The binder in this run, an antibody Fv, covers a patch of strands and loops on a CHCC-type zinc finger domain-containing protein from Ancylostoma. The strands offer mostly hydrophobic side chains, while the loops carry both positive and negative charges.

The target sequence is: MHLIAQRPPKDCGNERVVFCDGGHPALGHPRVFINLDKPGVHACGYCGNRFYNSHVTKGDDMKIEHLNC

The starting design is: VH: QVQLVQSGAEVKKPGSSVKVSCKASGGTFSNQIISWVRQAPGQGLEWMGGIDISDGTTNYAQKFQGRVTITADESTSTAYMELSSLRSEDTAVYYCAREILELPAFEFWGQGTLVTVSS VL: DIVMTQSPDSLAVSLGERATINCKSSQSLLLSNIKKNALAWYQQKPGQPPKLLIYWASTRASGVPDRFSGSGSGTDFTLTISSLQAEDVAVYYCQQSYALPLTFGQGTKVEIK

The predicted pose of the binder on its target:
């Protein structure tokens, strides 16, 4: 069982879009763009890093999970 | 090549509703957002809202919240914008436009649909 | 809402001369993760939909002549037409995609002097 998948999601402010590449130049994954317009927490399908827009995602919206493949 | 083809011009009376269609062809539908942008005669561009085709999630500009409904039919690759309680100031050309994740801009636009609201 | 303000409202330029259009946003458009500005430029001719010219503030869209260039960062952006051609007579709009609601500048009309 891998517990690191529960890292806290990153608050991206009101920004609509981020990219994820795993954060390591040698050990990352292909760059993917993640749109944050939908309420909820958005997970990268490669590494499990999670992101949200705190201007559209509030309160119980944090329980909504989207998988970005 | 992506194309967006909209329904034809409409003349409406105040207090009625209009529903404009936007059929997409070419390309894939995954990760697409279809937005609606209007332009009153001689005026600039105004974003009304948009829909994520893959799951039907919508976002609306606050000005139109409660009067606009944006829907999509994935099986026909068609988005719809319905505007209710029409007023004369809603007279405008209504455009659909497509945005994709890697290019947060409207690369493809429909031809526009003139909606005229008059007594 | 992010307010986009263009200047000038209209501009007359001789054929072959440089046209410069400015766009100012009420807050920074620099996406902190991507490190690019979420700013686009469009050209619109009468009776036609807008046409994308520039995205990410400075990247030309496919098929756009290289006389069109975008520059700037943060809150101040510029569209430059290095040598105005007759077919460049149009209204130009900037647009931010940093945050919802998406907003456009009021437009700049470019004419031949």
């Amino acid at each position: 069982m891998h517990l690191i998948a529960q890292r806290p999601p990153k608050d991206c402010g009101n920004e609509r879009v981020v990219f994820c590449d795993g954060g390591h130049p040698a050990l990352g994954h292909p760059r993917v763009f993640i749109n944050l317009d939908k309420p909820g927490v958005h997970a990268c399908g490669y590494c499990g890093n999670r992101f949200y827009n705190s201007h559209v995602t509030k309160g119980d919206d944090m329980k909504i999970e989207h998988l970005n493949c | 090549q992506v194309q967006l083809v909209q329904s034809g011009a409409e003349v409406k009376k105040p207090g009625s509703s209009v529903k404009v269609s936007c059929k997409a062809s070419g390309g894939t539908f995954s990760n697409q957002i279809i937005s609606w942008v209007r332009q009153a005669p001689g005026q600039g561009l105004e974003w009304m809202g948009g829909i994520d085709i893959s799951d039907g999630t919508t976002n609306y500009a606050q000005k139109f919240q409660g009067r606009v409904t944006i829907t999509a039919d994935e099986s026909t690759s068609t988005a719809y914008m319905e505007l209710s309680s029409l007023r004369s100031e809603d007279t405008a050309v209504y455009y659909c436009a497509r945005e994709i994740l890697e290019l947060p801009a409207f690369e493809f636009w429909g031809q526009g649909t003139l909606v005229t609201v008059s007594s | 809402d992010i307010v986009m303000t263009q200047s000038p409202d209209s501009l007359a330029v001789s054929l072959g001369e440089r046209a410069t259009i400015n766009c100012k946003s009420s807050q920074s458009l620099l996406l902190s993760n991507i490190k690019k500005n979420a700013l686009a430029w469009y050209q619109q001719k009468p009776g036609q939909p807008p046409k994308l010219l520039i995205y990410w503030a400075s990247t030309r869209a496919s098929g756009v002549p290289d006389r069109f260039s975008g520059s700037g960062s943060g809150t101040d952006f510029t569209l430059t037409i290095s040598s105005l051609q007759a077919e460049d007579v149009a209204v130009y709009y900037c647009q931010q995609s940093y945050a919802l609601p998406l907003t456009f500048g009021q437009g700049t009309k470019v004419e031949i002097k």

All structures and binding outcomes here are computed estimates, and none has been measured. The prefixes H: and L: mark the binder's heavy and light chains, and residues without a prefix belong to the target. Numbering runs sequentially along each chain, not by an antibody scheme. Each mutant is compared with the parent sequence, meaning the best design so far.

## Two heavy-chain loops

What happens if we change H:aspartate 55 to tyrosine in CDR-H2 and H:leucine 101 to valine in CDR-H3? The result is a predicted gain, and this mutant becomes the parent sequence. H:Tyr55 rests against Lys38 where the aspartate formed a salt bridge. H:Val101 reaches Phe33, Ile34 and Asn35, whereas the leucine had no lasting contact. The shorter, branched side chain may fit that strand better, but neither change can be credited alone.

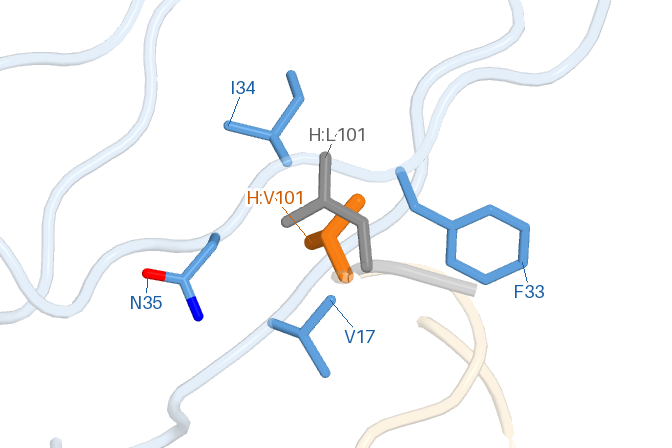
The H:leucine 101 to valine change near Val17, Phe33, Ile34 and Asn35, with the old side chain gray, the new one orange and the target's residues blue. The close-ups each come from a single predicted structure, whose polar contacts are dashed; a bond that most other predictions lack is treated as absent in the text.

## Leucine and arginine

Suppose we return H:valine 101 to leucine and change L:tyrosine 98 to arginine in CDR-L3? By the model, this mutant is far less likely to bind. In the parent, H:Val101 lies on the Phe33 strand, while L:Tyr98 hydrogen-bonds to Glu15 and to the Arg16 backbone. The mutant cannot be placed reliably, so its contacts are unknown.

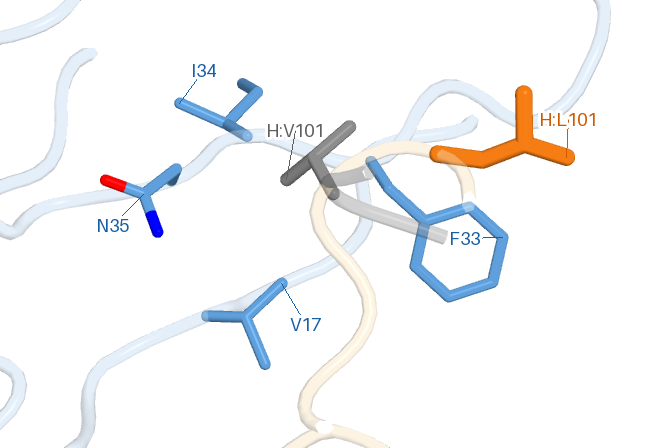
The H:valine 101 to leucine change, laid onto the parent's pose, near Val17, Phe33, Ile34 and Asn35.

## Two smaller residues

How about H:tyrosine 55 to serine together with L:tyrosine 98 to glycine? The pair ranks lower. H:Ser55 only grazes Lys38. L:Gly98 keeps the backbone bond to Arg16 but gives up the tyrosine's contacts with Glu15. L:Ala99 also leaves Asn14, though L:Ser97 gains a backbone hydrogen bond to Arg16. Either change could be responsible.

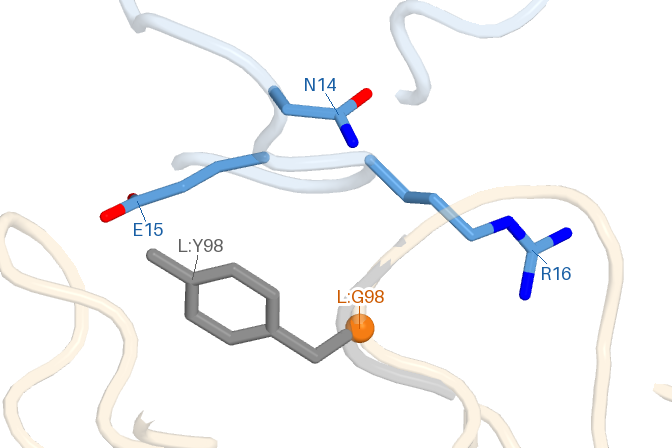
The L:tyrosine 98 to glycine change beside Asn14, Glu15 and Arg16.

## Another ring in CDR-H2

What does H:tyrosine 55 to histidine do? It is predicted to be tolerated, with no clear advantage, so the parent stays. Histidine lies against Lys38 as tyrosine does, which suggests that the phenol ring is not specifically needed.

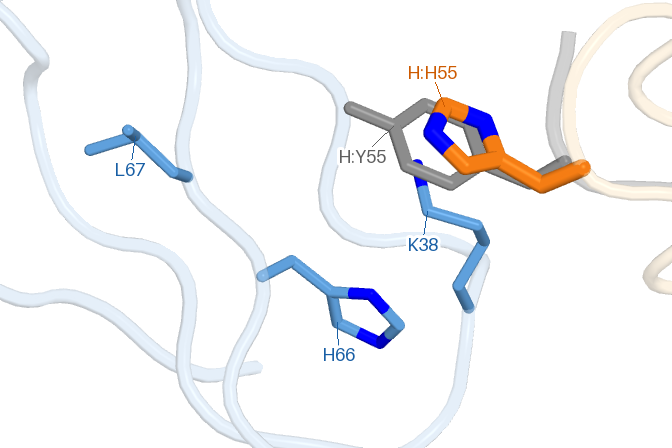
The H:tyrosine 55 to histidine change near Lys38, His66 and Leu67.

## A charge in CDR-L3

And L:tyrosine 98 to arginine by itself? This brings a large predicted loss. Arginine replaces the hydrogen bond to Glu15 with a salt bridge and keeps the backbone bond to Arg16, while L:Ala99 loses Asn14. These contacts hardly explain so steep a fall. An attractive charge pair is no guarantee, and this change could account for the earlier loss alongside H:Leu101.

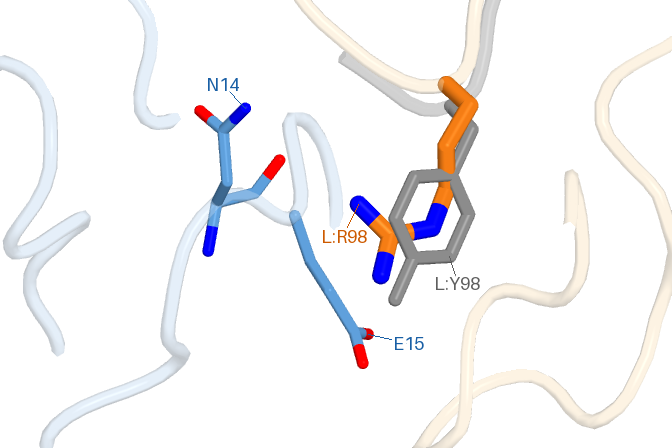
The L:tyrosine 98 to arginine change beside Asn14 and Glu15.

## Proline in CDR-L1

Where does L:serine 32 to proline take us? It is expected to reduce affinity sharply. Serine holds Glu15 through both backbone and side-chain hydrogen bonds, whereas proline, with neither an amide hydrogen nor a hydroxyl, merely leans on it. The pose shifts and L:Tyr98 loses its own bond to Glu15, so the whole arrangement around this carboxylate appears to suffer.

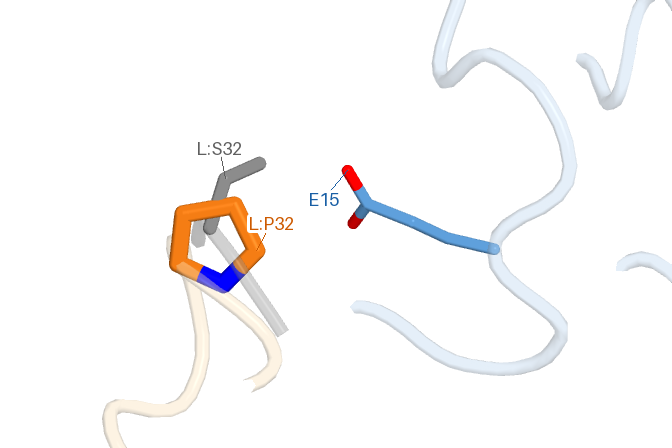
The L:serine 32 to proline change next to Glu15.

## Both CDR3 loops

What if we pair H:glutamate 102 to leucine with L:leucine 102 to tryptophan? The combination is predicted to be severely damaging. In the parent, H:Glu102 touches Phe33 and L:Leu102 sits against Arg16, but the mutant yields no dependable complex. Tryptophan may crowd the arginine, although the two changes cannot be separated.

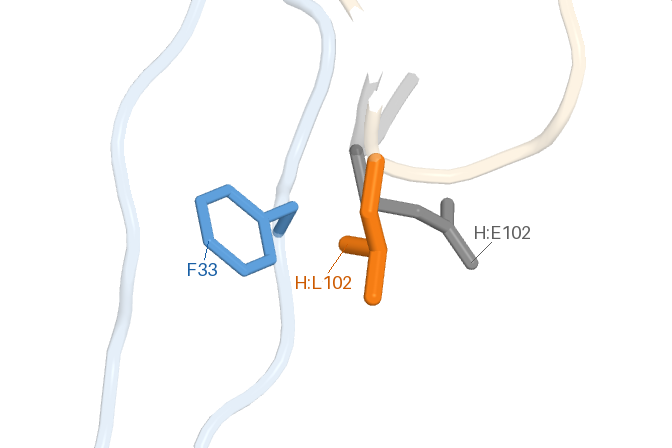
The H:glutamate 102 to leucine change, laid onto the parent's pose, near Phe33.

## An amide in CDR-L1

How does L:serine 32 to asparagine compare? It ranks lower, even though asparagine makes both kinds of hydrogen bond to Glu15. The contacts leave this unexplained; perhaps the compact serine bonds with better geometry.

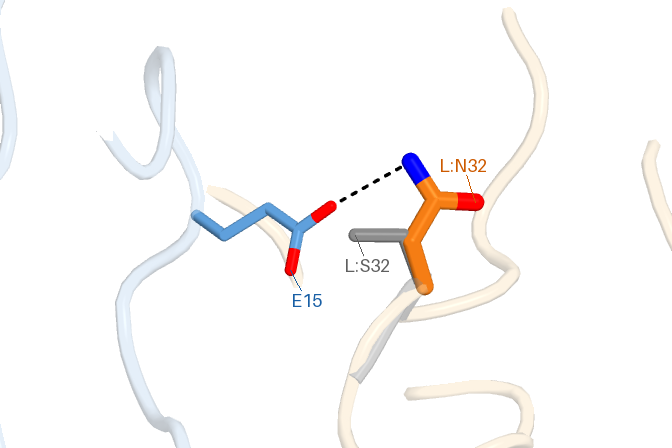
The L:serine 32 to asparagine change next to Glu15.

## The CDR-H3 backbone

What follows from H:proline 104 to asparagine? It is expected to enhance affinity, and we carry it forward. Proline only brushes Arg16, and asparagine just skims Arg16 and Val17, so the larger differences lie elsewhere. H:Ile33 now meets Asn35 and H:Tyr55 reaches His66. Against that, H:Val101 leaves Ile34, L:Asn33 stops packing against Phe19, and H:Glu99 approaches the like-charged Asp37. Removing the proline ring may let the loop settle more favorably.

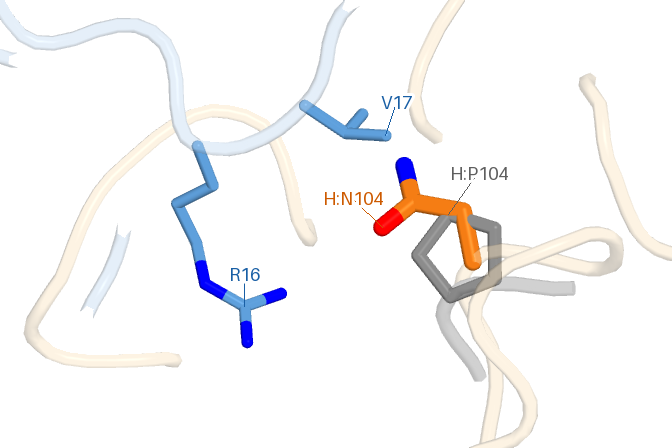
The H:proline 104 to asparagine change near Arg16 and Val17.

## Histidine in CDR-L3

What do we get from L:leucine 100 to histidine? The model finds it less likely to bind. Histidine keeps leucine's contacts with Arg16 and Asp37 and adds a hydrogen bond to Arg16, as does the L:Ser97 backbone. However, H:Asp52 no longer packs against Lys38. A flat ring may fit here less well than leucine, despite the extra bonds.

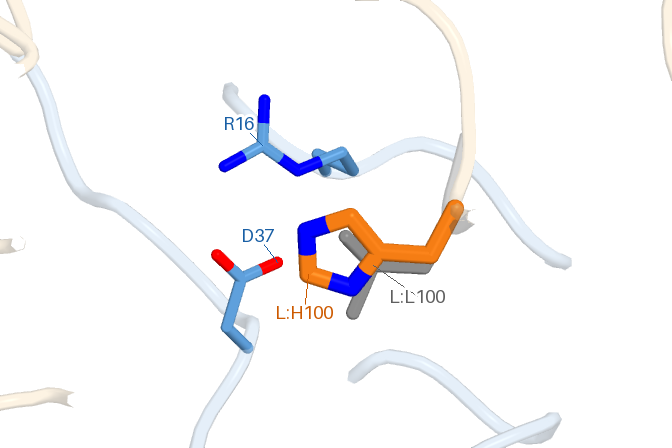
The L:leucine 100 to histidine change beside Arg16 and Asp37.

## Lysine in CDR-L3

What about L:tyrosine 98 to lysine? Predicted binding is essentially unchanged, and tyrosine stays. Lysine loses the hydrogen bond to Glu15 but still lies along it and keeps the backbone bond to Arg16, while L:Ser97 gains one. Positive charge alone therefore seems a poor explanation for arginine's result, although the parent has since changed.

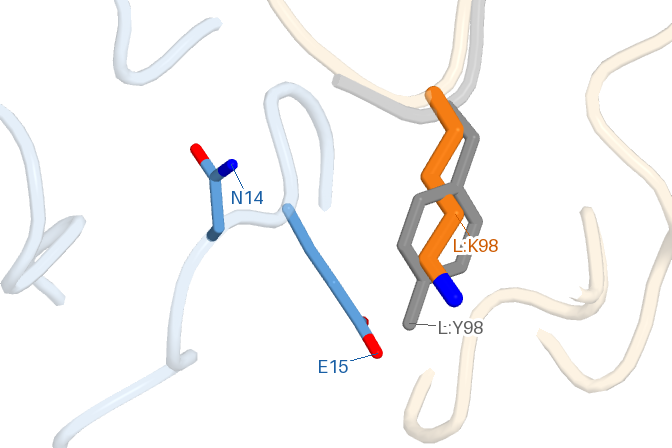
The L:tyrosine 98 to lysine change beside Asn14 and Glu15.

## A change in CDR-H1

How does H:isoleucine 33 to threonine fare? It ranks level with the parent, which we keep. The smaller threonine loses isoleucine's contact with Asn35, so that contact probably contributes little.

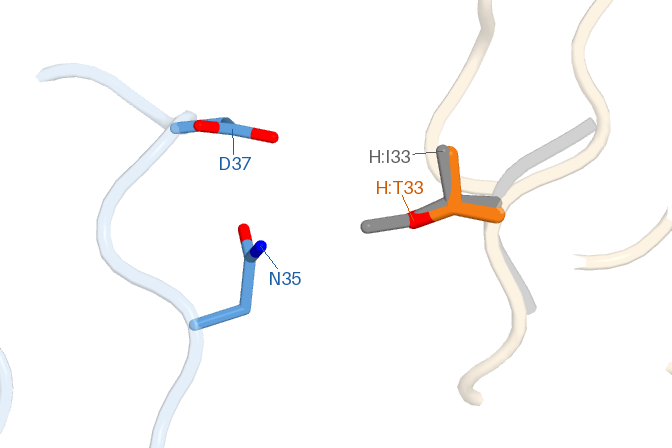
The H:isoleucine 33 to threonine change near Asn35 and Asp37.

## Two larger hydrophobic residues

Suppose we combine H:valine 101 to isoleucine with L:leucine 102 to phenylalanine? Together they give a large predicted loss. H:Ile101 adds Val17 and Ile34 to valine's contacts with Phe33 and Asn35, and L:Phe102 remains against Arg16. Yet H:Ile33 leaves Asn35, H:Asp52 stops packing against Lys38, and L:Ser97 loses a hydrogen bond to Arg16. Extra bulk at either position may push its neighbors out of place.

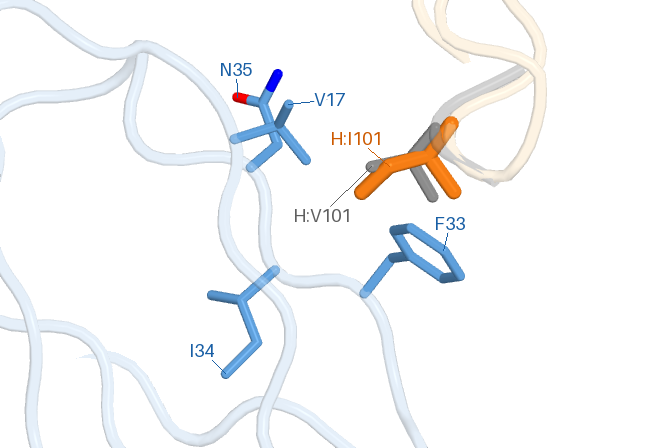
The H:valine 101 to isoleucine change near Val17, Phe33, Ile34 and Asn35.

## Glycine in CDR-H2

What comes of changing H:tyrosine 55 to glycine? This is predicted to be tolerated but offers no gain, so it is not kept. The contacts with Lys38 and His66 both vanish, suggesting that the ring is dispensable. In hindsight, H:Val101 is the likelier source of the first gain, and L:Gly98 of the loss alongside H:Ser55.

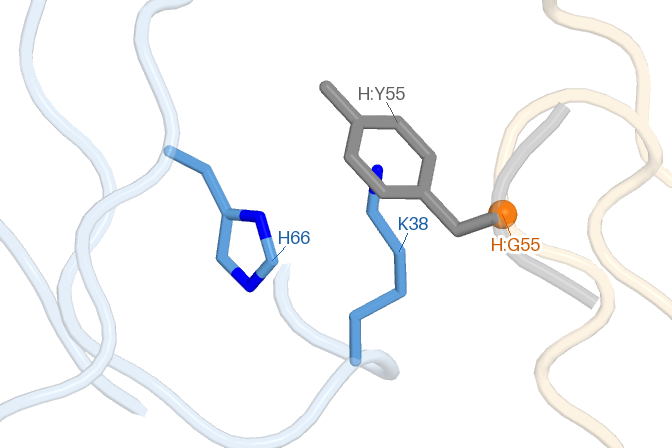
The H:tyrosine 55 to glycine change near Lys38 and His66.

## Phenylalanine in CDR-L3

And L:leucine 100 to phenylalanine? The outcome is a predicted loss. Phenylalanine still touches Arg16 and Asp37, but H:Ile33 parts from Asn35, H:Thr57 from Lys38, and L:Ser97 loses its hydrogen bond to Arg16. As with histidine, a rigid ring seems to disturb the surrounding fit.

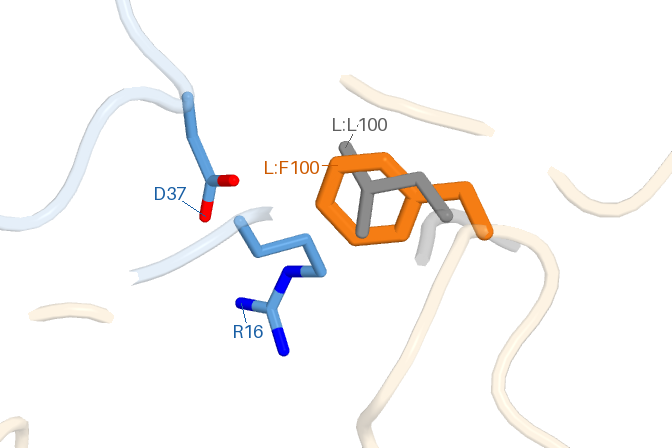
The L:leucine 100 to phenylalanine change beside Arg16 and Asp37.

## Alanine in CDR-H2

What is the effect of H:threonine 58 to alanine? It is predicted to be advantageous and joins the parent sequence. Neither residue makes a stable contact with the target, and the neighboring H:Thr57 comes away from Lys38. The contacts do not explain the gain, which may be indirect.

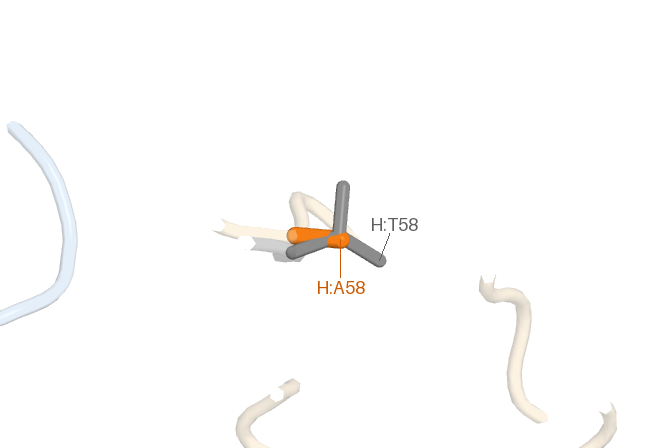
The H:threonine 58 to alanine change, with no target residue close enough to be drawn.

## What the target asks of a binder

The best design overall carries H:Tyr55, H:Ala58, H:Val101 and H:Asn104. It ranks far above the start, and its interface is modelled with confidence.

Its sequence is: VH: QVQLVQSGAEVKKPGSSVKVSCKASGGTFSNQIISWVRQAPGQGLEWMGGIDISYGTANYAQKFQGRVTITADESTSTAYMELSSLRSEDTAVYYCAREIVELNAFEFWGQGTLVTVSS VL: DIVMTQSPDSLAVSLGERATINCKSSQSLLLSNIKKNALAWYQQKPGQPPKLLIYWASTRASGVPDRFSGSGSGTDFTLTISSLQAEDVAVYYCQQSYALPLTFGQGTKVEIK

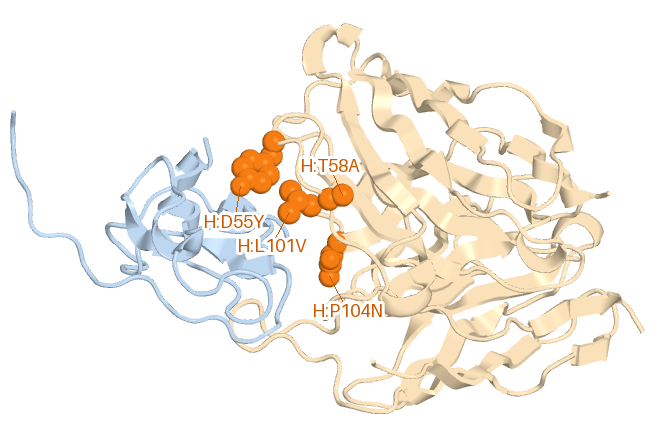
The whole final complex, with the target pale blue, the binder pale orange and the side chains that differ from the start as orange spheres.

The predictions favor a binder that surrounds Glu15 and Arg16. Glu15 takes hydrogen bonds from a small L:Ser32 and from L:Tyr98, where lysine is also tolerated. Arg16 pairs with H:Glu99, hydrogen-bonds to L:Ser97 and H:Asn104, and is flanked by the aliphatic L:Leu100 and L:Leu102.

On the strands, the favored design sets a compact H:Val101 against Phe33 and Asn35, and the hydrophobic L:Ile34 against Val17, Val18, Phe19 and Phe33. H:Asp52 supplies the negative charge for Lys38. L:Ile34, H:Asp52 and H:Glu99 are never varied, so their importance is inferred from contacts. H:Tyr55 and H:Ile33 appear forgiving, while H:Ala58 seems to help from outside the interface.

The predictions argue against replacing L:Ser32 with proline or asparagine, L:Tyr98 with arginine, or L:Leu100 with a ring. Enlarging H:Val101 or L:Leu102 also looks risky, though both are tested only alongside other changes. On this surface, the model favors side chains that fit without displacing their neighbors over those that simply add contacts.